A minibinder against a bacterial winged helix-turn-helix domain

An arginine on one helix of the target stood out in the modelled binding site, with three hydrophobic binder side chains against it and a hydrogen bond to the binder's backbone. The target was a bacterial winged helix-turn-helix domain-containing protein, possibly a single domain of it, and the binder was a 94-residue minibinder. All structures and outcomes described here were computed predictions, and none was tested by experiment.

Target sequence: MTDTIGQSAGKIWQFLNDNGATSVSKISTETGLNKNDVQRALGWLAREDKISIELKNGRTESISLIE

Starting binder: MRRRYSKEEAIRIVIEELKENFPEEARNVRSEEELERLLRRLAGNPFAAFTILLALLLYLEAMGGGPSPEERRAIRRIRNPAQAAELFLRALEQ

The predicted pose of the binder on its target:
Amino acid sequence: MTDTIGQSAGKIWQFLNDNGATSVSKISTETGLNKNDVQRALGWLAREDKISIELKNGRTESISLIE
Amino acid sequence: MRRRYSKEEAIRIVIEELKENFPEEARNVRSEEELERLLRRLAGNPFAAFTILLALLLYLEAMGGGPSPEERRAIRRIRNPAQAAELFLRALEQ
């Protein structure tokens, strides 16, 4: 783990800004962050009121930025 | 589009999320009481704060409508895993 949680959150924020609503798996693949780091960084962004989470069939379906 | 789930379904969603990050600690967690004990154990884990927070938000989303304004204010103040766990434990009592 070479990025701080804040750096990882910034990468995820930028990815969502560029690509719209996206799954945790796709965020992980496209940013190069492992799933655990993605989930921790999503927690950081969520604390800051930056993201919305959609659930479908008992699973996280997509993550999007709050405007 | 957001959907409401029963409390039992919401707890299952959260447990699966926590298992992804803490598979050994969550291995046999299935009930609300066991989730409460898990949260108390994770309160001492310095790497757990934001994972617990994400799980809390998933729970509140599944229960309907996400965090209240009061809950949002409390969430914004979280700085360590004990604070995240305490807030989640309070939400489970609702």

That arginine, target Arg47, met binder Phe50, Leu53 and Ile75. The binder's third helix ran across the site, its first helix reached target Gln39, and its fourth presented Arg72 and Arg76 to target Asp49. Each mutant was made from the running best, initially the starting binder, and compared with it.

With Y5K, predicted affinity fell sharply. Binder Tyr5, in the N-terminal loop, had rested against target Leu55 and Gly58, where a strand runs into a loop. The lysine mutant could not be placed on the target with confidence, so its contacts were unknown. A flat aromatic ring probably suited this uncharged patch better than a flexible, charged chain, and Tyr5 was kept.

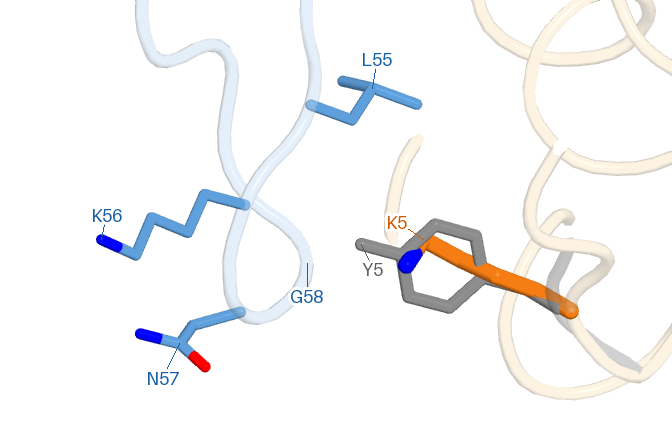
Y5K, with the mutant laid onto the earlier design's pose, showing the old side chain in gray, the new one in orange and target Leu55, Lys56, Asn57 and Gly58 in blue. Dashes in these pictures mark polar contacts in a single prediction; a bond that most other predictions lack is treated as absent in the text.

The predicted effect of R76E was strongly negative. Arg76, on the binder's fourth helix, had formed a salt bridge with target Asp49, and the mutant had no reliable binding arrangement. Reversing the charge presumably turned attraction into repulsion beside target Glu48 and Asp49. The starting binder remained the running best.

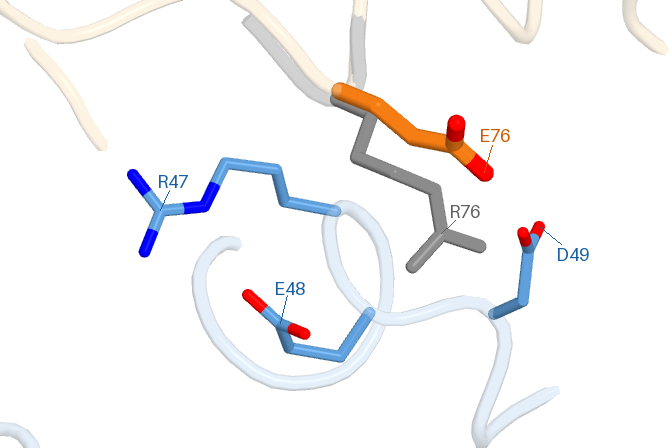
R76E, with the mutant laid onto the earlier design's pose, beside target Arg47, Glu48 and Asp49.

Predicted affinity rose with F47E, which became the running best. This binder loop position only grazed target Arg40, whether as phenylalanine or glutamate. Elsewhere, binder Glu17 gained packing against target Gln39, binder Leu57 moved from target Ala46 to Ile53, and binder Ile13 and Leu58 left target Leu55. An acid may have suited the edge of the interface, near an arginine, better than a ring with little to cover, although no salt bridge appeared.

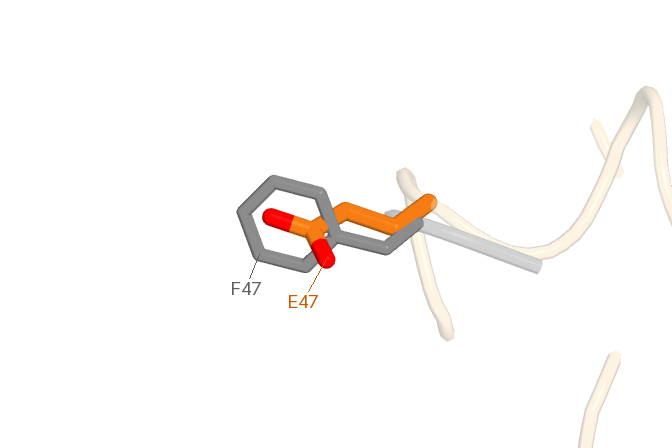
F47E, with no target residue close enough to be drawn.

M1G left predicted affinity about where it was. Neither methionine nor glycine at the binder's N-terminus made a lasting contact with the target. Binder Asn21 picked up packing against target Gln39, to no evident benefit, and the edit was set aside.

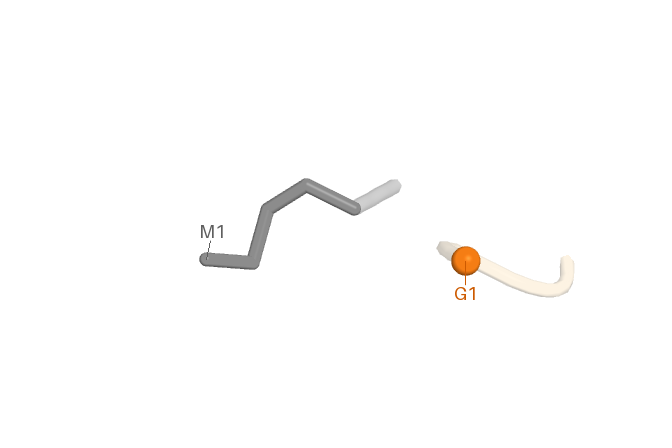
M1G, with the old binder laid onto the new pose and no target residue near enough to be drawn.

L53I had a positive predicted effect and was carried forward. On the binder's third helix, isoleucine lay against target Arg47 as leucine had. Binder Ile13 shifted from target Gly58 to Leu55, and binder Leu58 met target Glu61, which also came close to the like charge of binder Glu17. The β-branched side chain may have seated the helix a little differently, but the contacts did not single out a cause.

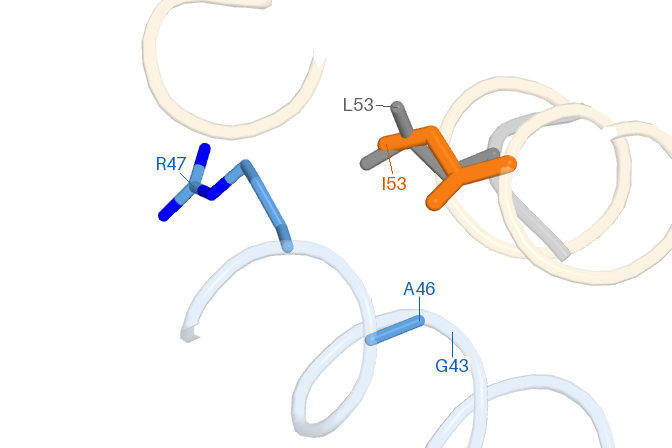
L53I beside target Gly43, Ala46 and Arg47.

R72Y brought a large fall in predicted affinity and was dropped. Arg72, on the binder's fourth helix, had made a salt bridge with target Asp49, whereas tyrosine merely leaned on that residue. Binder Arg76 lost its own bridge to Asp49 as well, while binder Ile13 regained target Gly58. The bulky ring probably disturbed this corner of the interface, leaving the aspartate without either of its charged partners.

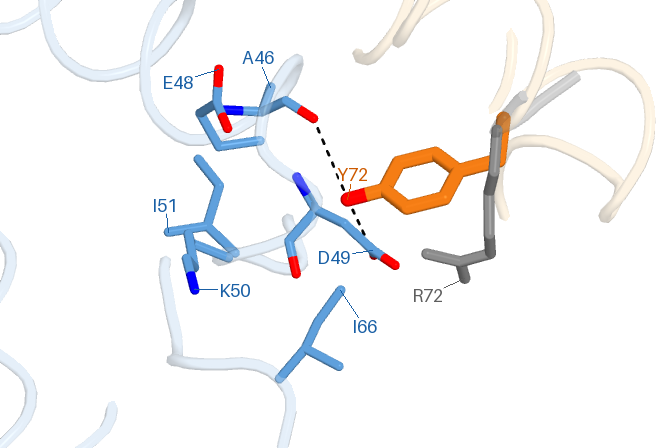
R72Y among target Ala46, Glu48, Asp49, Lys50, Ile51 and Ile66.

When M1G was made on the binder now carrying F47E+L53I, predicted affinity rose, and this mutant became the running best. The first residue still had no stable contact with the target, and the one new contact joined binder Ile13 to target Gly58. Since the same edit had been neutral before, the gain may have depended on the background. The contacts did not explain it.

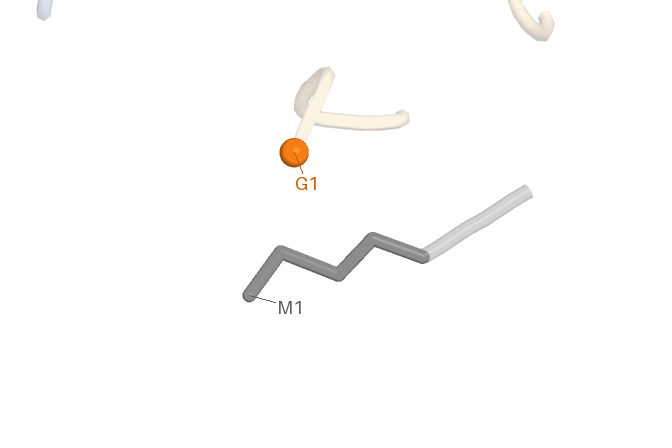
M1G, with the old binder laid onto the new pose and no target residue within drawing range.

The predicted effect of R2P was negligible. Arg2, in the binder's N-terminal loop, had formed a hydrogen bond with target Ser52, and proline made no persistent contact in its place. A bond from such a peripheral residue was probably worth little in competition with water. The running best kept Arg2.

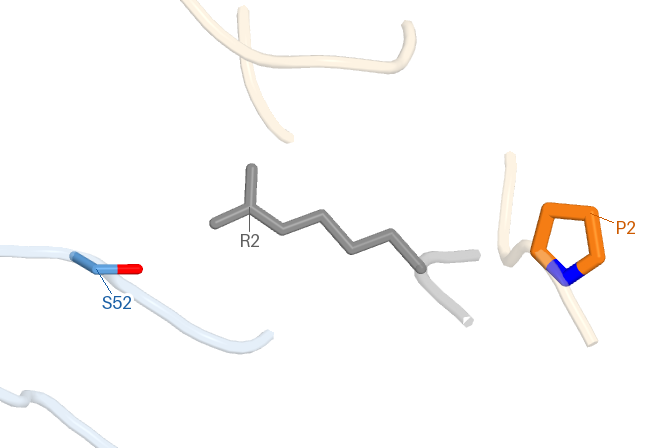
R2P beside target Ser52.

Predicted affinity fell steeply with R79P. Binder Arg79, in the loop after the fourth helix, had sat near the like charge of target Arg47, while proline had no regular contact. Binder Ile13, Ile53 and Leu57 lost target Gly58, Gly43 and Ile51, respectively, and binder Asn21, Leu57 and Leu58 gained packing on target Gln39, Ala46 and Leu55. Any relief of repulsion was apparently outweighed, perhaps because proline constrained the backbone next to binder Ile78, the hydrogen-bond partner of target Arg47. The edit was discarded.

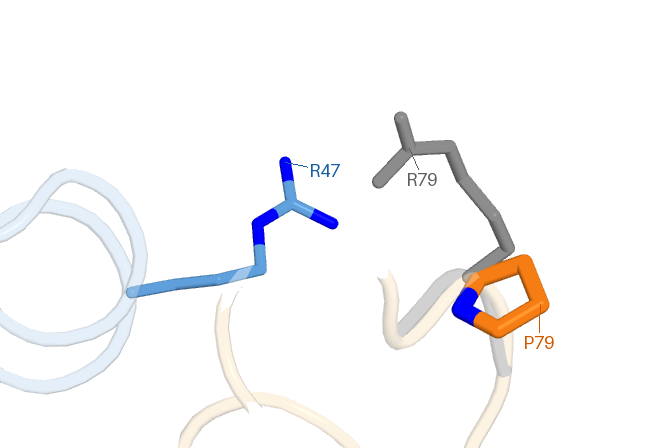
R79P beside target Arg47.

R76K made no appreciable difference to predicted affinity and was not adopted. Lysine still touched target Asp49 but did not reproduce the arginine's salt bridge. Taken with R76E, this suggested that binder position 76 needed a charge compatible with the aspartate more than it needed that particular bridge, at least with binder Arg72 present.

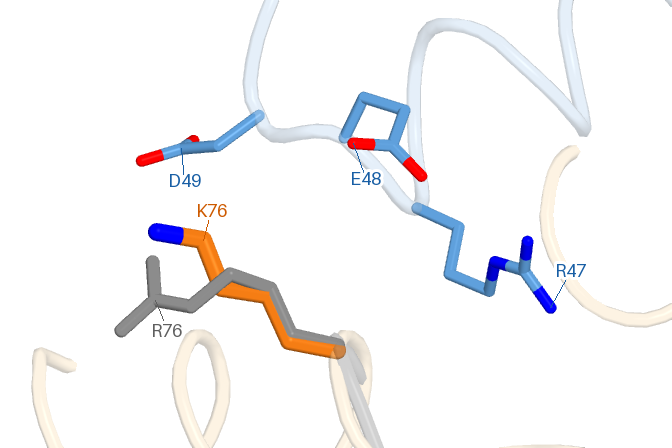
R76K beside target Arg47, Glu48 and Asp49.

For E47W, the predicted effect was large and negative. Tryptophan in this binder loop only brushed target Arg40, as glutamate had, so the contacts offered no explanation. Both aromatic residues tried here had fared worse than glutamate, which was consistent with a preference for a polar side chain or with longer-range attraction to the target's arginines. Binder Glu47 stayed.

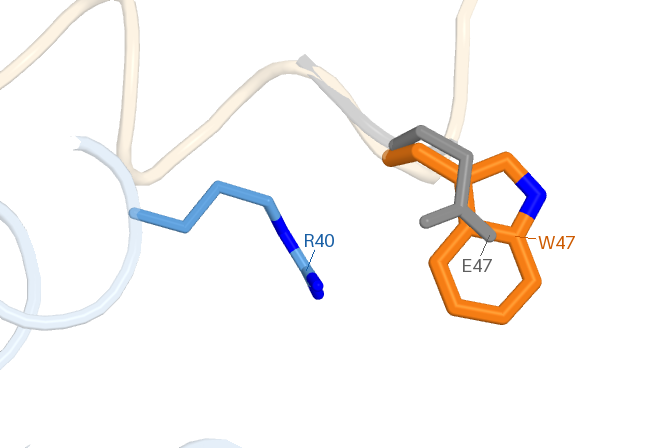
E47W beside target Arg40.

E17M raised predicted affinity and joined the running best. Glu17, on the binder's first helix, had been hydrogen-bonded to target Gln39, whereas methionine scarcely reached it. Binder Leu58 also recovered its contact with target Leu55. Removing a negative charge from the neighborhood of target Glu61, together with that added packing, may have more than repaid the lost hydrogen bond.

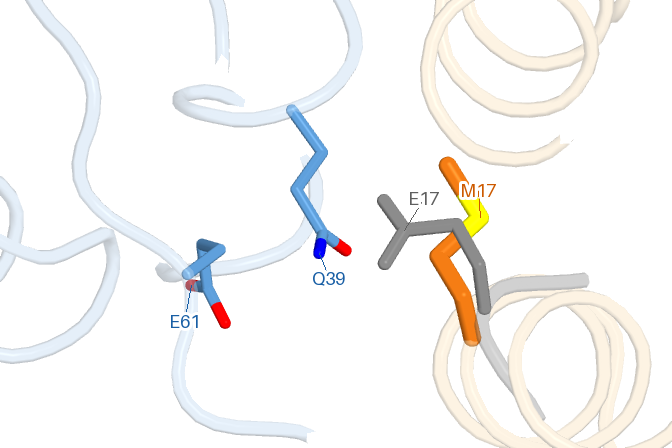
E17M beside target Gln39 and Glu61.

With L54E, predicted affinity fell a long way, and the edit was rejected. Leu54, on the binder's third helix, had nestled against target Gln39 and Leu42. Glutamate kept only the Leu42 contact and brought its charge close to target Glu61. Binder Asn21 lost its hydrogen bond to target Gln39, while binder Leu58 gained contact with target Glu61. The likely cost was that of taking a carboxylate out of water and placing it on a hydrophobic surface beside another acid.

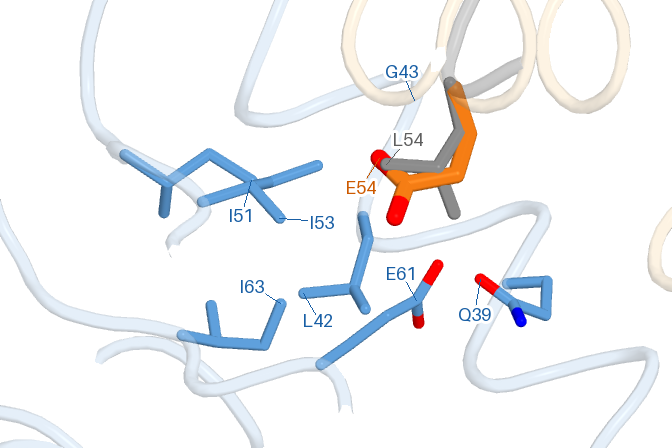
L54E among target Gln39, Leu42, Gly43, Ile51, Ile53, Glu61 and Ile63.

Predicted affinity held steady with R72V. Valine replaced the salt bridge to target Asp49 with simple packing, as tyrosine had, but this time binder Arg76 did not lose its bridge. One charged partner therefore seemed enough for the aspartate, and the trouble with tyrosine had more likely arisen from its bulk. The running best retained Arg72.

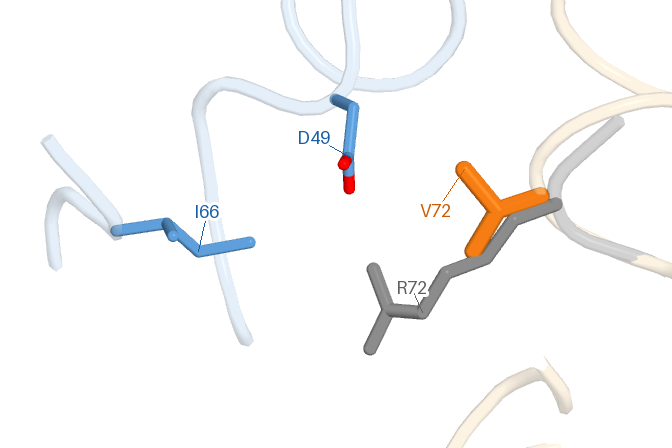
R72V beside target Asp49 and Ile66.

E20V was about neutral in its predicted effect. Glu20, on the binder's first helix, had made only glancing contact with target Asn36 and Gln39, whereas valine settled against target Lys35 and Gln39. Binder Met17 gained a backbone hydrogen bond to target Gln39, and binder Asn21 met target Asn36. These added contacts at the rim brought no evident advantage, and the edit was not kept.

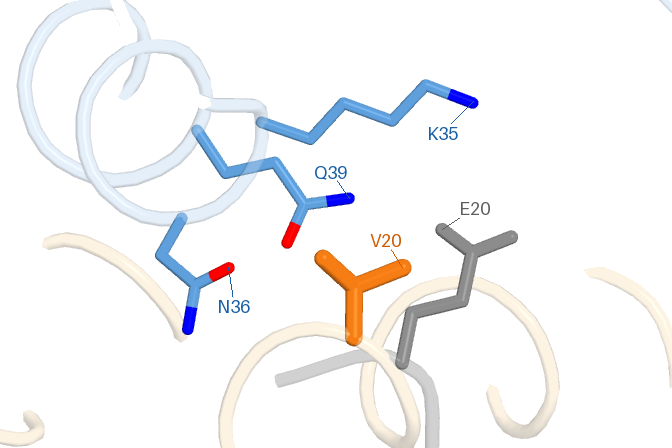
E20V beside target Lys35, Asn36 and Gln39.

After L58I, predicted affinity was essentially unchanged. Both isomers reached from the binder's third helix to target Leu55, suggesting that this hydrophobic contact was insensitive to where the side chain branched. Leucine remained in the running best.

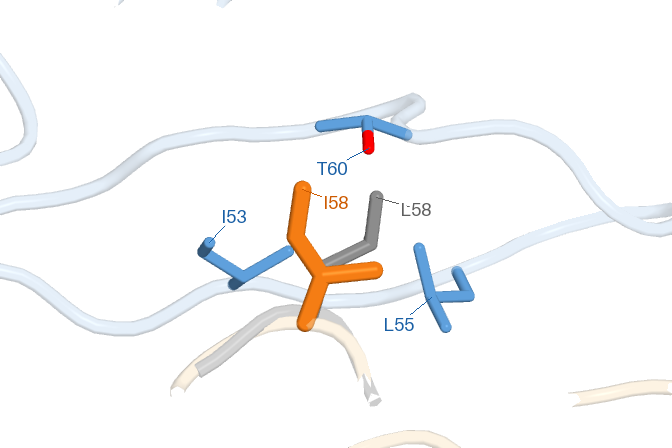
L58I beside target Ile53, Leu55 and Thr60.

R3S had no clear predicted effect and was left out. Arg3, in the binder's N-terminal loop, had skimmed target Leu55 and Gly58, and serine kept only a faint contact with Leu55. Neither the length nor the charge of the arginine appeared to matter much.

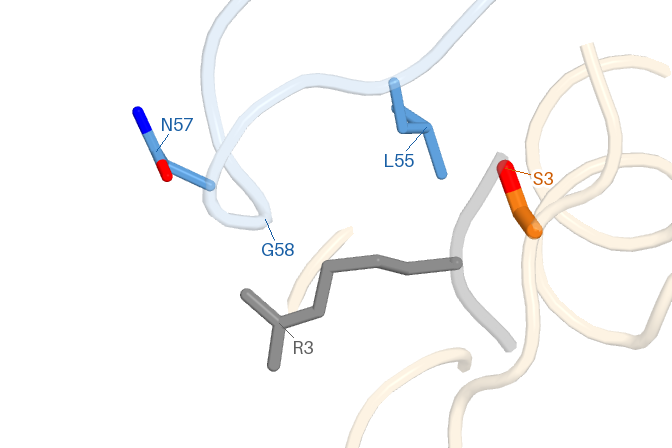
R3S beside target Leu55, Asn57 and Gly58.

Predicted affinity stayed about level with I13M. Ile13, on the binder's first helix, by then lay against target Arg59, and methionine touched the neighboring Gly58 instead. Binder Glu61 also lost its packing against target Ile53. The target loop seemed to accept either hydrophobic side chain, and the running best was unchanged.

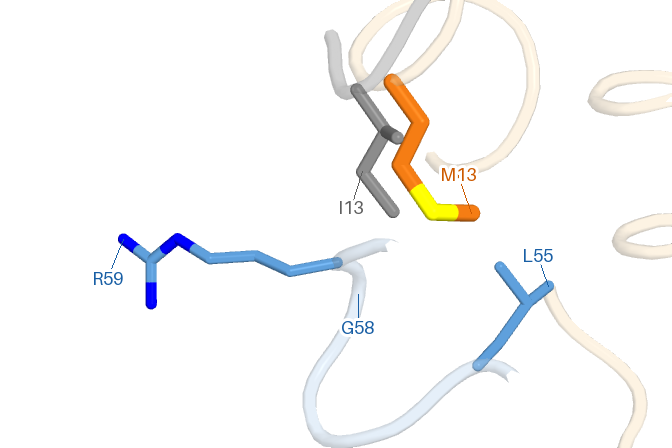
I13M beside target Leu55, Gly58 and Arg59.

The best design overall carried M1G+E17M+F47E+L53I. Its predicted affinity was far above that of the starting binder, and its interface was modelled with confidence.

Final binder: GRRRYSKEEAIRIVIEMLKENFPEEARNVRSEEELERLLRRLAGNPEAAFTIILALLLYLEAMGGGPSPEERRAIRRIRNPAQAAELFLRALEQ

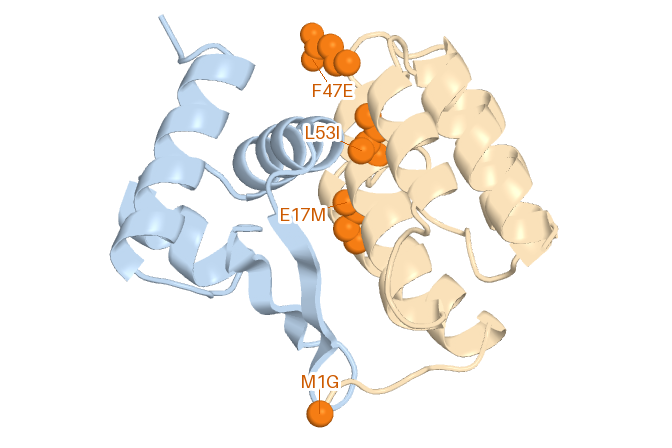
The whole final complex, with the target in pale blue, the binder in pale orange and the side chains that differ from the start as orange spheres.

For this target, the predictions favored a hydrophobic face on the binder's third helix. Binder Phe50 covered target Ile5, Arg40, Gly43, Trp44 and Arg47, and binder Leu57 met target Ile51 and Ile53, although neither binder position was varied. On the same helix, isoleucine was preferred to leucine at 53, leucine was much preferred to an acid at 54, and either isomer served at 58. Around this core, the predictions favored binder Tyr5 against target Leu55 and Gly58, methionine over glutamate at binder position 17, glutamate over an aromatic ring at binder position 47, and at least one arginine, at 72 or 76, bridged to target Asp49. Glycine at the binder's first position helped in only one background. The features to avoid, by these predictions, were added negative charge near target Asp49 or Glu61 and, on the binder, lysine at 5, a bulky ring at 47 or 72, and proline at 79.